# Computed redesign of a minibinder against dTTP/UTP pyrophosphatase

The target is dTTP/UTP pyrophosphatase from the Terrabacteria group, with this sequence: MLILASSSPRRQLLLKKVVEDFSIRVPDYDERSLHLPPESLALEESKMKAYAVFSLHPQDEVLACDTTVVLKGEVLGKPKSEEDAIAMLLRESGQWQTVLSGYTYLRKGKEISRTVATKVLFNPLSEEQIREYVATKKPLDKAGAYGIQDDYPLIASIQGSFDNVMGLPTEALIKHVKPFLRTK

The starting design is a 72-residue minibinder: MELEELIKEYRDAKEFYERMIKFFKKMMKRNPEKREELKRNYEALKKDFKADTEEYERLIAEAAERERRRRQ

Structure prediction before any mutation:
């Protein structure tokens, strides 16, 4: 059985594009434990999540993913408060950023780990627009304080994968993981 | 499978098992309430590592013999 090592409803929905059946296990892993450069953080976080679930389910296939938002070399995590979210969005306004997802697939004797990068350009946003968006509460549980799937005109352009920005690089999984799945 | 590809697969599998063994030891230290379950899985993984090693060594030996025969 394929296990998705994630609590993210978005990742659950997106994974249905790749496989018909899977189960969910939330990794017992402290996501704040790694201090790494932006280019390797998402990948290593995805490995730790996958390892944590695999250690308890070593006869199963495990897939994990982690997504980071990088603006001018700095990782933007989940906002700590509404005011933090506003500050993040003010910094992102009108700027290019990179969304990096790391994914890790494990089964006994096999590990596939890759990073997927997508570039995202924000529309110029006024402070009023940002405050309106943050008031919806939608940005509070998302890296970079935004979701591309939110019904708000945040994004001007995407170079890469829309699904990657949503939290799971389904195109890469279809190409690089699906051929090796034992689960259909 | 070609000899070179098989050697690469063996190397990759060995590295996987070595990484996972280290991770299991760390997890058992951090999770005393799950230690018994983790230990069972760790021991099973070590048995699988030994079995895979023996199988890869057999396959590599067979592939190496086929390569020698082609050169004659």
């Amino acid at each position: 059985m394929l296990i998705l090592a994630s609590s993210s409803p978005r990742r659950q929905l997106l994974l249905k594009k790749v496989v018909e059946d899977f189960s969910i296990r939330v990794p017992d892993y402290d996501e704040r434990s790694l201090h790494l450069p932006p280019e390797s953080l998402a990948l290593e976080e995805s490995k730790m999540k996958a390892y944590a679930v695999f250690s308890l389910h070593p006869q199963d296939e495990v897939l994990a993913c982690d997504t980071t938002v990088v603006l001018k070399g700095e990782v933007l995590g989940k906002p700590k408060s509404e005011e933090d979210a506003i500050a993040m969005l003010l910094r992102e306004s009108g700027q290019w950023q990179t969304v990096l997802s790391g994914y890790t697939y494990l089964r006994k004797g096999k590990e596939i780990s890759r990073t997927v990068a997508t570039k995202v350009l924000f529309n110029p946003l006024s402070e009023e627009q940002i405050r309106e968006y943050v008031a919806t509460k939608k940005p509070l549980d998302k890296a970079g304080a935004y979701g591309i799937q939110d019904d708000y005109p945040l994004i001007a352009s995407i170079q890469g994968s829309f699904d990657n920005v949503m939290g799971l690089p389904t195109e890469a999984l279809i190409k690089h993981v699906k051929p090796f799945l034992r689960t259909k | 499978m070609e000899l070179e590809e098989l050697i690469k697969e063996y190397r990759d599998a060995k590295e996987f098992y070595e990484r996972m063994i280290k991770f299991f030891k760390k997890m058992m230290k951090r999770n005393p309430e799950k230690r018994e379950e983790l230990k069972r899985n760790y021991e099973a993984l070590k048995k699988d590592f030994k079995a895979d090693t023996e199988e890869y060594e057999r396959l590599i030996a067979e592939a190496a013999e086929r390569e020698r025969r082609r050169r004659q």

Both the structures and the effects on binding reported here were calculated, and none was measured in an experiment.

## Where both helices meet Y51, S55 and L56

Step 1 combined R19→N and F23→Y on the binder's first helix. R19 had hydrogen-bonded to the target's Y51 and formed a salt bridge with its E111, while F23 lay against Y51, A52 and S55. The pair came out ahead in the prediction and became the template. N19 only skirted Y51 and E111, but Y23 kept all three of F23's neighbors and added M48. Tyrosine keeps the aromatic ring and brings a polar hydroxyl, which may suit this mixed surface; the two substitutions were not separated.

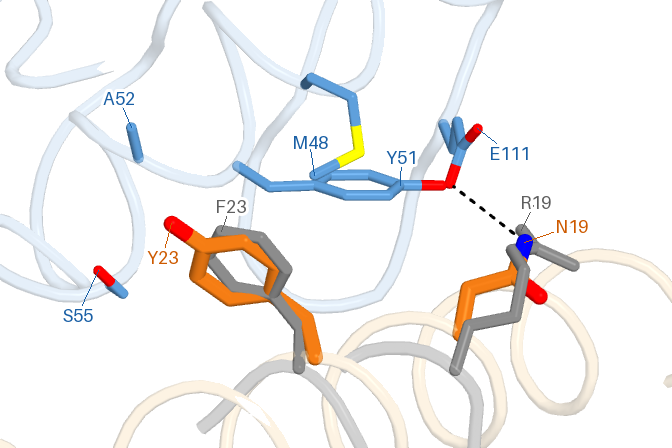
Close-up of R19→N and F23→Y with target residues M48, Y51, A52, S55 and E111; old side chains are gray, new ones orange and the target's blue. Throughout, dashed lines are the polar contacts of just the one model drawn; a bond that most other predictions lack is treated as absent in the text.

Step 2 changed F24→L on helix 1 and L38→Y on helix 2. F24 had rested on the target's S55, and L38 on S55 and L56. This variant also came out ahead in the prediction, and both substitutions were carried forward. L24 and Y38 touched the same target residues as their predecessors, while the binder's K34 now reached L56. A broader aromatic side chain at 38 may cover L56 better, though the contacts cannot divide the gain between the two changes.

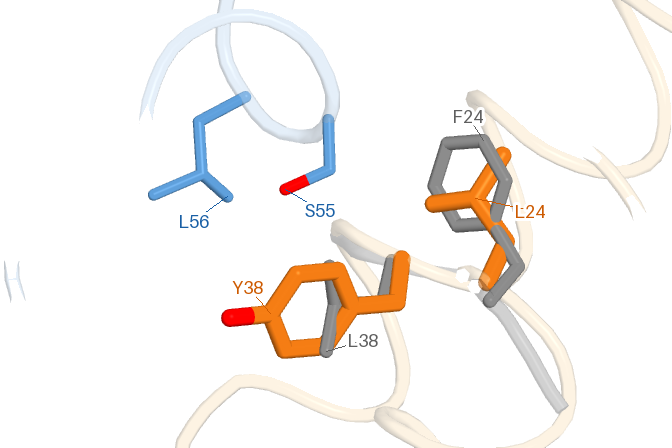
Close-up of F24→L and L38→Y with target residues S55 and L56.

## Around K108 and the neighboring loops

Step 3 paired L45→N with R68→A, both on helix 2. L45 had packed against the target's K108; R68 had no lasting contact. The variant fell far behind the template in the prediction and was dropped. N45 held nothing on the target, and contacts made by Y17, M20 and Y23 thinned, although N19 gained a hydrogen bond to E111. The likely reason is that short, polar asparagine cannot replace leucine's nonpolar bulk.

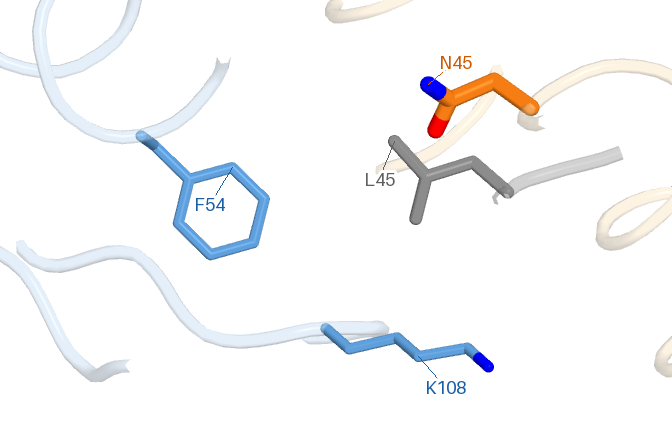
Close-up of L45→N with target residues F54 and K108.

Step 4 tried F16→Y on helix 1 and N31→T in the loop between the helices. F16 sat against the target's F54, L106, R107, K108 and G109, whereas N31 merely grazed D28. In the prediction this came out far behind, so the template stood. Y16 kept every F16 neighbor except L106, and T31 touched nothing steadily. The added hydroxyl may be unwelcome where a plain ring had met L106, but N31→T was altered too.

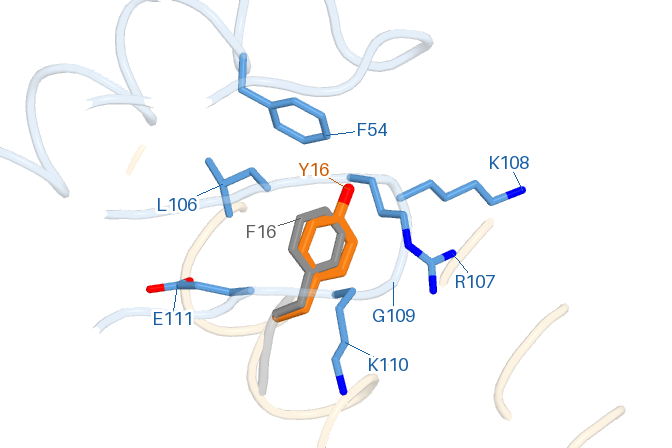
Close-up of F16→Y with target residues F54, L106, R107, K108, G109, K110 and E111.

Step 5 made three substitutions on helix 2: E37→R, Y38→K and D48→N. E37 had leaned on the target's L56, Y38 on S55 and L56, and D48 had paired its negative charge with K108. The result was far behind in the prediction, and none of the three was kept. The binder shifted on the target: R37 formed salt bridges with D28 and D30, K38 hydrogen-bonded to S33 and touched M48, and N48 hydrogen-bonded to the backbone of S55 and met P58. These new polar contacts apparently did not make up for the old arrangement, in which D48 had offset the charge of K108.

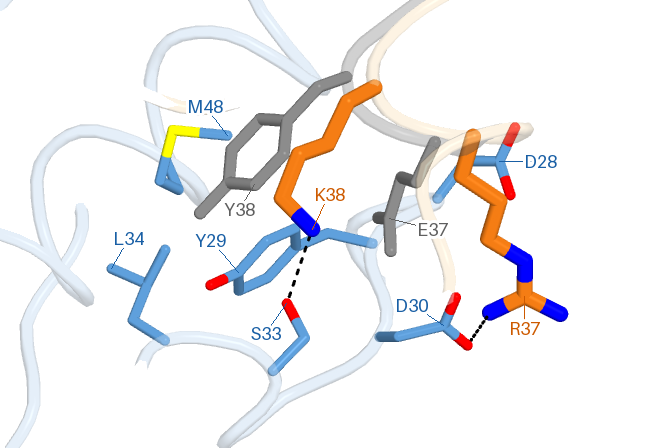
Close-up of E37→R and Y38→K, with the old binder laid onto the new pose and target residues D28, Y29, D30, S33, L34 and M48.

Step 6 returned to helix 1 with A13→L and Y17→A. A13 had only brushed the target's G109, while Y17 covered K108 and G109. This pair, too, landed far behind the template in the prediction and was discarded. L13 still only brushed G109, A17 reached nothing, and the binder moved, with Y23 turning toward the target's E44 and K47. Alanine is too small to replace tyrosine's ring, a plausible cause, although the larger side chain at 13 could have contributed.

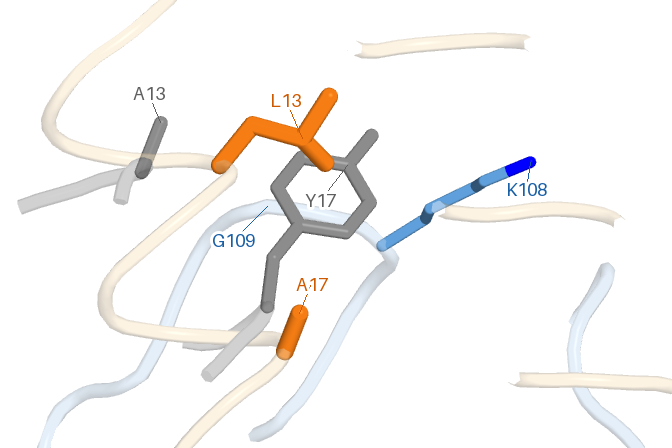
Close-up of A13→L and Y17→A with target residues K108 and G109.

## Along helix 1, from A13 to M20

Step 7 combined D12→R with M20→I. D12 had no steady contact in the template, and M20 packed on the target's Y51, F54 and S55. The variant came out level in the prediction, and the template was retained. I20 met the same three residues, R12 remained without a partner, and L45 picked up P58. Isoleucine is nonpolar like methionine, which probably explains why little changed.

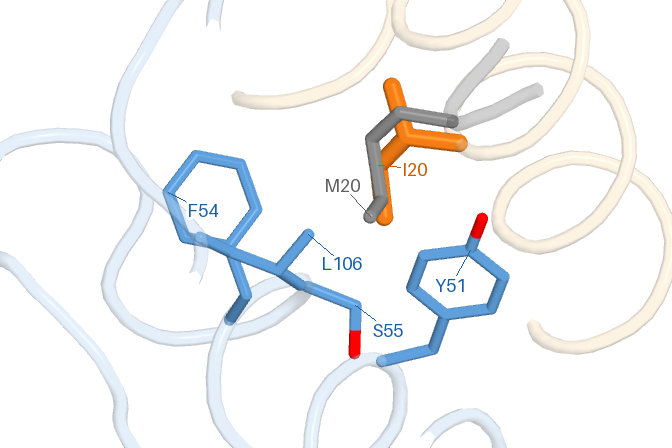
Close-up of M20→I with target residues Y51, F54, S55 and L106.

Step 8 tested F16→Y again, this time with M20→L. In the template, F16 spanned F54 and L106 to G109, and M20 lay on Y51, F54 and S55. Once more the prediction put the variant far behind, and the template did not change. Y16 gave up L106 but gained K110, L20 kept only F54, and the binder's K8 came near the like-charged K110. That repulsion may have added to the cost; the step does not separate the two substitutions.

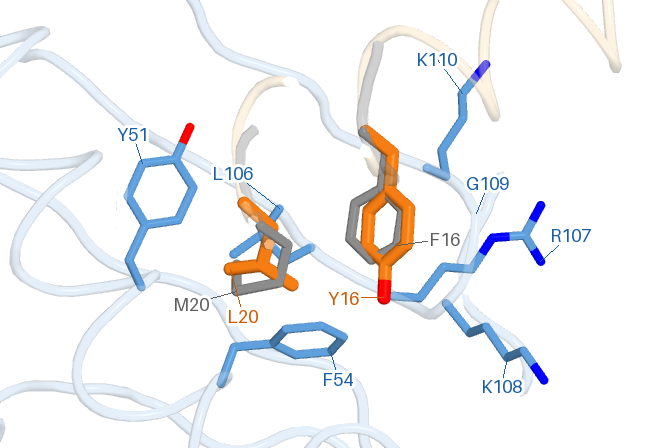
Close-up of F16→Y and M20→L with target residues Y51, F54, L106, R107, K108, G109 and K110.

Step 9 brought together A13→S, N19→R and, on helix 2, K47→I. A13 and N19 had made only marginal contacts, with G109 and with Y51 and E111 respectively, and K47 had made none. The outcome was a near tie in the prediction, and nothing was carried forward. S13 settled against G109 and R19 formed a salt bridge with E111, as their opposite charges allow, while I47 stayed free of the target. The contacts do not show why the new salt bridge brought no clear gain.

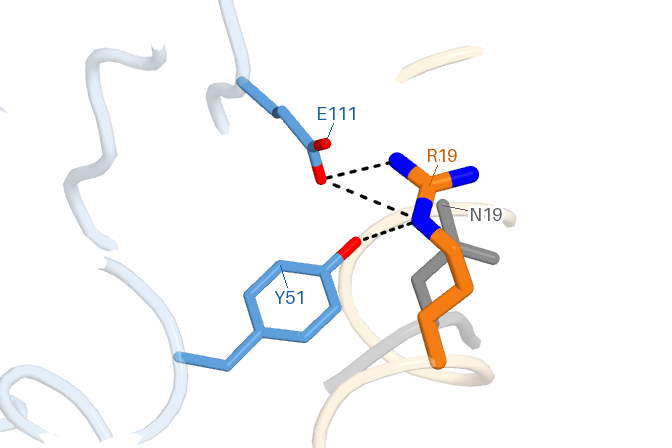
Close-up of N19→R with target residues Y51 and E111.

Step 10 replaced two nonpolar contact residues: F16→L, at the site facing F54 and L106 to G109, and L45→Q, at the site facing K108. In the prediction it trailed the template by a wide margin and was rejected. The model gave no reliable placement, so no new contacts can be read. Leucine lacks phenylalanine's flat ring and glutamine is polar where leucine was not; either loss could be responsible.

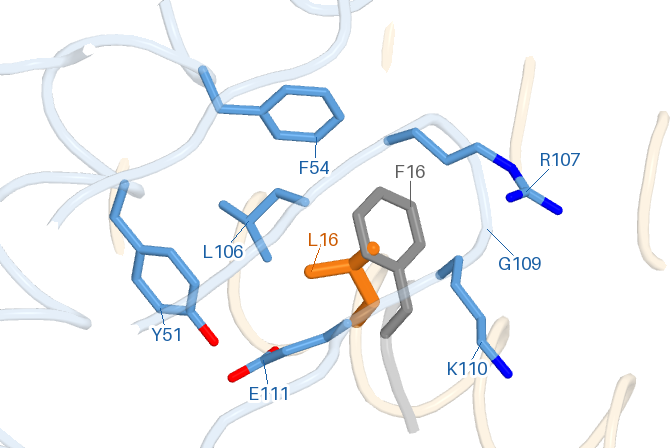
Close-up of F16→L with target residues Y51, F54, L106, R107, G109, K110 and E111.

Step 11 joined A13→S to L45→N. As before, A13 skimmed G109 and L45 packed on K108. The variant finished far behind in the prediction, leaving the template in place. S13 still only skimmed G109 and N45 had no steady contact; Y17, K34 and Y38 each lost a contact. Because serine at 13 had been part of a level result in step 9, the polar side chain at 45 is the likelier cause.

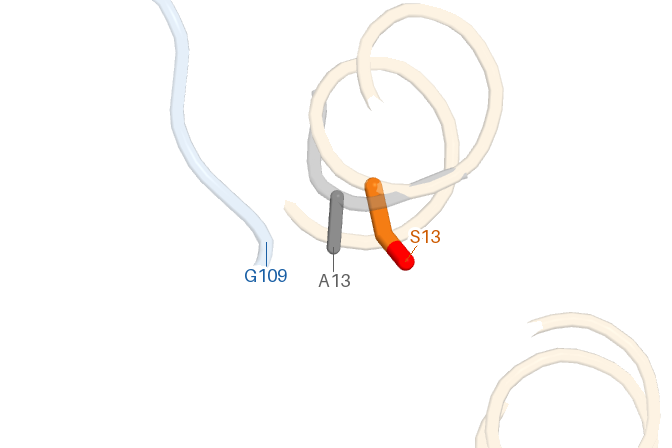
Close-up of A13→S with target residue G109.

## The E111 edge and the L56 corner

Step 12 combined E18→P and N19→R on helix 1 with K34→L in the loop. E18 had touched nothing, N19 had been marginal to Y51 and E111, and K34 had rested on L56. It came out ahead in the prediction, and all three substitutions entered the template. R19 formed a salt bridge with E111, and L34 stayed on L56. E9 also paired with K110, and A13 gained a backbone-to-backbone hydrogen bond with G109, while Y17 let go of K108 and M20 of S55. Nonpolar leucine plausibly suits L56 better than charged lysine, but no single change was isolated.

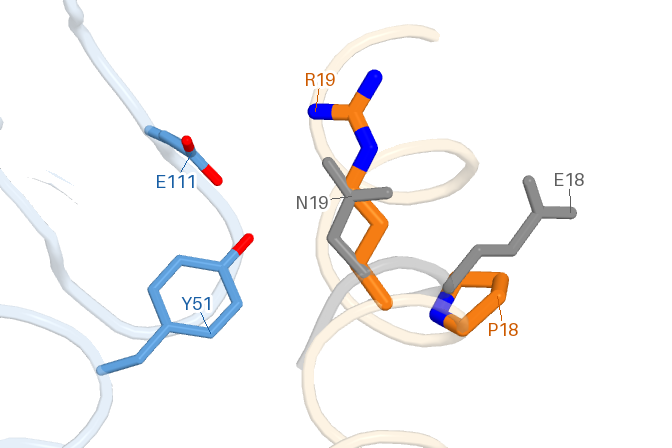
Close-up of E18→P and N19→R with target residues Y51 and E111.

Step 13 altered three helix 1 positions: A13→N, F16→S and R19→L. A13 now had its backbone hydrogen bond to G109, F16 covered F54 and R107 to K110, and R19 was paired with E111. The prediction placed the variant far behind, and the template held. S16 hydrogen-bonded to the backbone of G109 and K110 but no longer reached F54, while N13 and L19 made only glancing contacts. Serine's small polar side chain probably could not replace the ring, and leucine cannot pair with E111's charge.

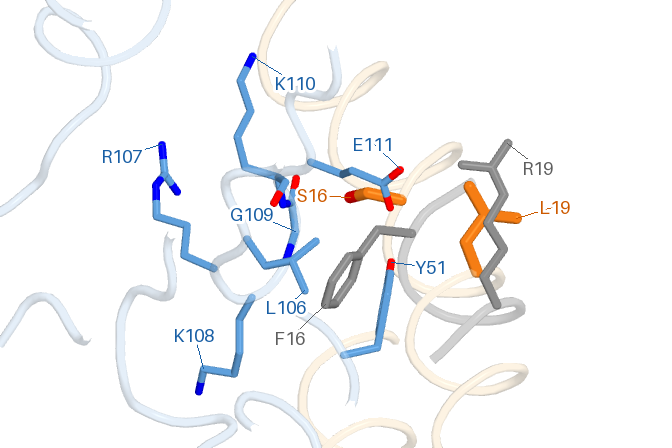
Close-up of F16→S and R19→L with target residues Y51, L106, R107, K108, G109, K110 and E111.

Step 14 set A13→Y beside L45→V. A13 was bonded through its backbone to G109, and L45 lay on P58 and K108. This came out far behind in the prediction and went no further. The binder's placement was too uncertain to assign contacts. Tyrosine is much bulkier than alanine and may crowd G109, while valine is smaller than leucine; the two effects remain entangled.

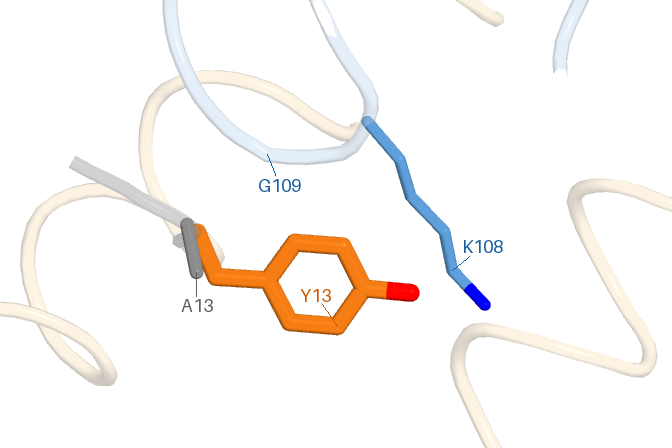
Close-up of A13→Y with target residues K108 and G109.

## L24, F16 and their surroundings

Step 15 changed R11→K and L24→F on helix 1. R11 had no steady contact, and L24 rested on S55. The variant came out behind in the prediction, by less than many others, and was not adopted. F24 touched F54, S55 and P58, more than leucine had, yet A13 lost its backbone bond to G109, F16 left R107 and L34 left L56. The larger ring may have disturbed its surroundings.

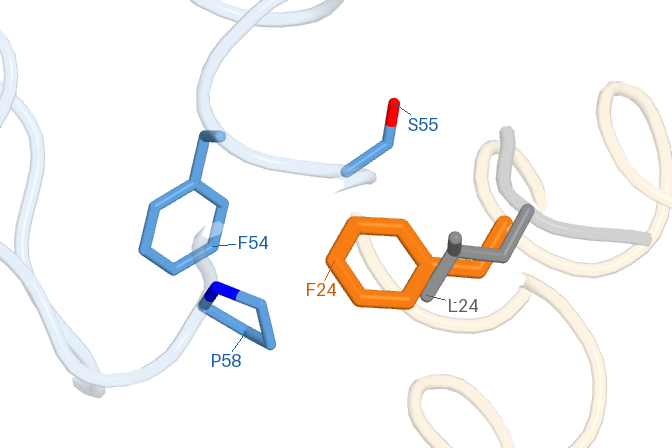
Close-up of L24→F with target residues F54, S55 and P58.

Step 16 made F16→R, R19→D and D48→H. F16 had packed from F54 across to K110, R19 had paired with E111, and D48 with K108. It fell far behind in the prediction, and the template survived. No trustworthy placement emerged. Charge offers a likely explanation: R16 would face the positive R107, K108 and K110, and D19 the negative E111.

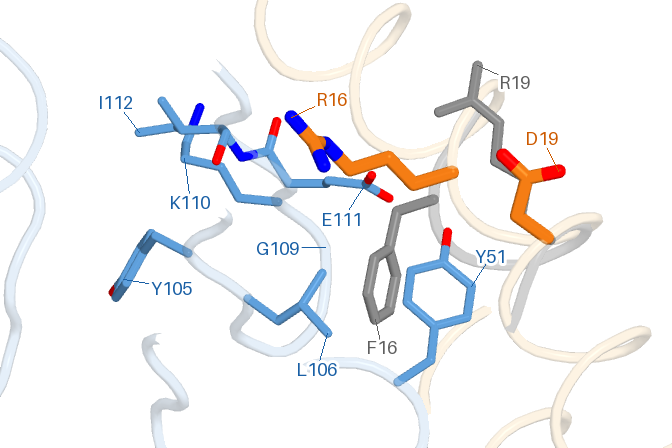
Close-up of F16→R and R19→D, laid onto the earlier design's pose, with target residues Y51, Y105, L106, G109, K110, E111 and I112.

Step 17 paired L24→W with E37→S. L24 sat on S55 and E37 against L56. The variant was far behind in the prediction and was set aside. Its placement, too, was unreliable. Tryptophan may simply be too large for the space leucine fills, though E37→S cannot be excluded.

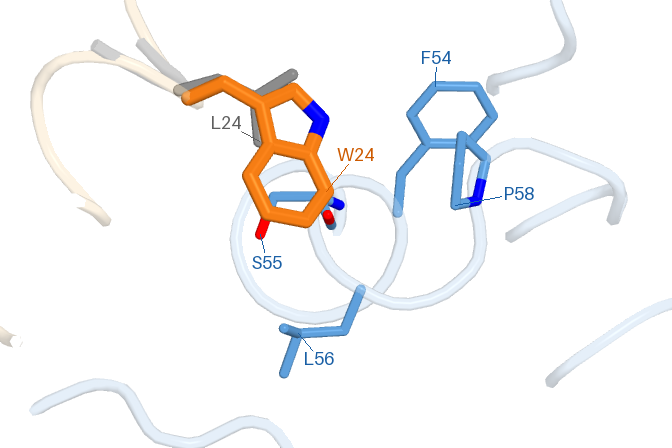
Close-up of L24→W, laid onto the earlier design's pose, with target residues F54, S55, L56 and P58.

The best design overall was the one from step 12, far ahead of the starting design in the prediction. It differs from the start by E18→P, F23→Y, F24→L, K34→L and L38→Y, with arginine back at 19: MELEELIKEYRDAKEFYPRMIKYLKKMMKRNPELREEYKRNYEALKKDFKADTEEYERLIAEAAERERRRRQ

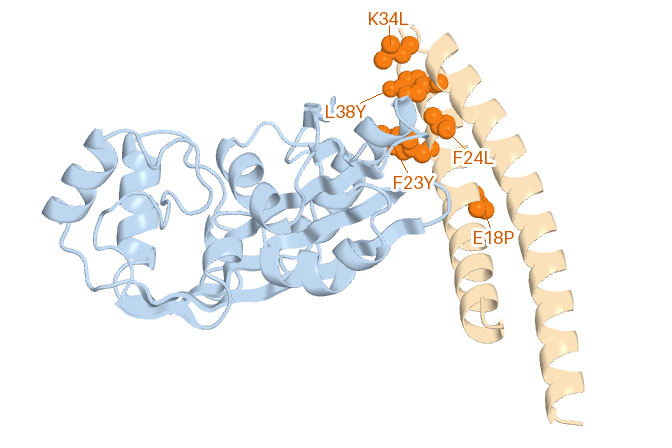
The whole final complex, with the target pale blue, the binder pale orange and the side chains that differ from the start shown as orange spheres.

## What this target wants from a binder

The predictions favor a phenylalanine at binder position 16, against the target's F54 and R107 to K110. Tyrosine, leucine, serine and arginine there all fell far behind, though always alongside other changes. Leucine at 45, near P58 and K108, looks similarly important: asparagine, glutamine and valine each appeared only in variants that trailed badly.

Around Y51, S55 and L56, the favored set is tyrosine at 23 and 38, leucine at 24 and 34, and a nonpolar residue at 20, where isoleucine matched methionine. Bulkier rings at 24 are best avoided. Tyrosine at 17 appears useful beside G109, and position 13 seems to need a small residue, with alanine or serine safer than leucine or tyrosine.

Charge should complement the target: acids at 9, 12 and 48 face K110 or K108, and arginine at 19 faces E111. That last pairing looks helpful rather than essential, since asparagine also served in a leading design. Polar contacts gained at the expense of the nonpolar core did not pay off in these predictions.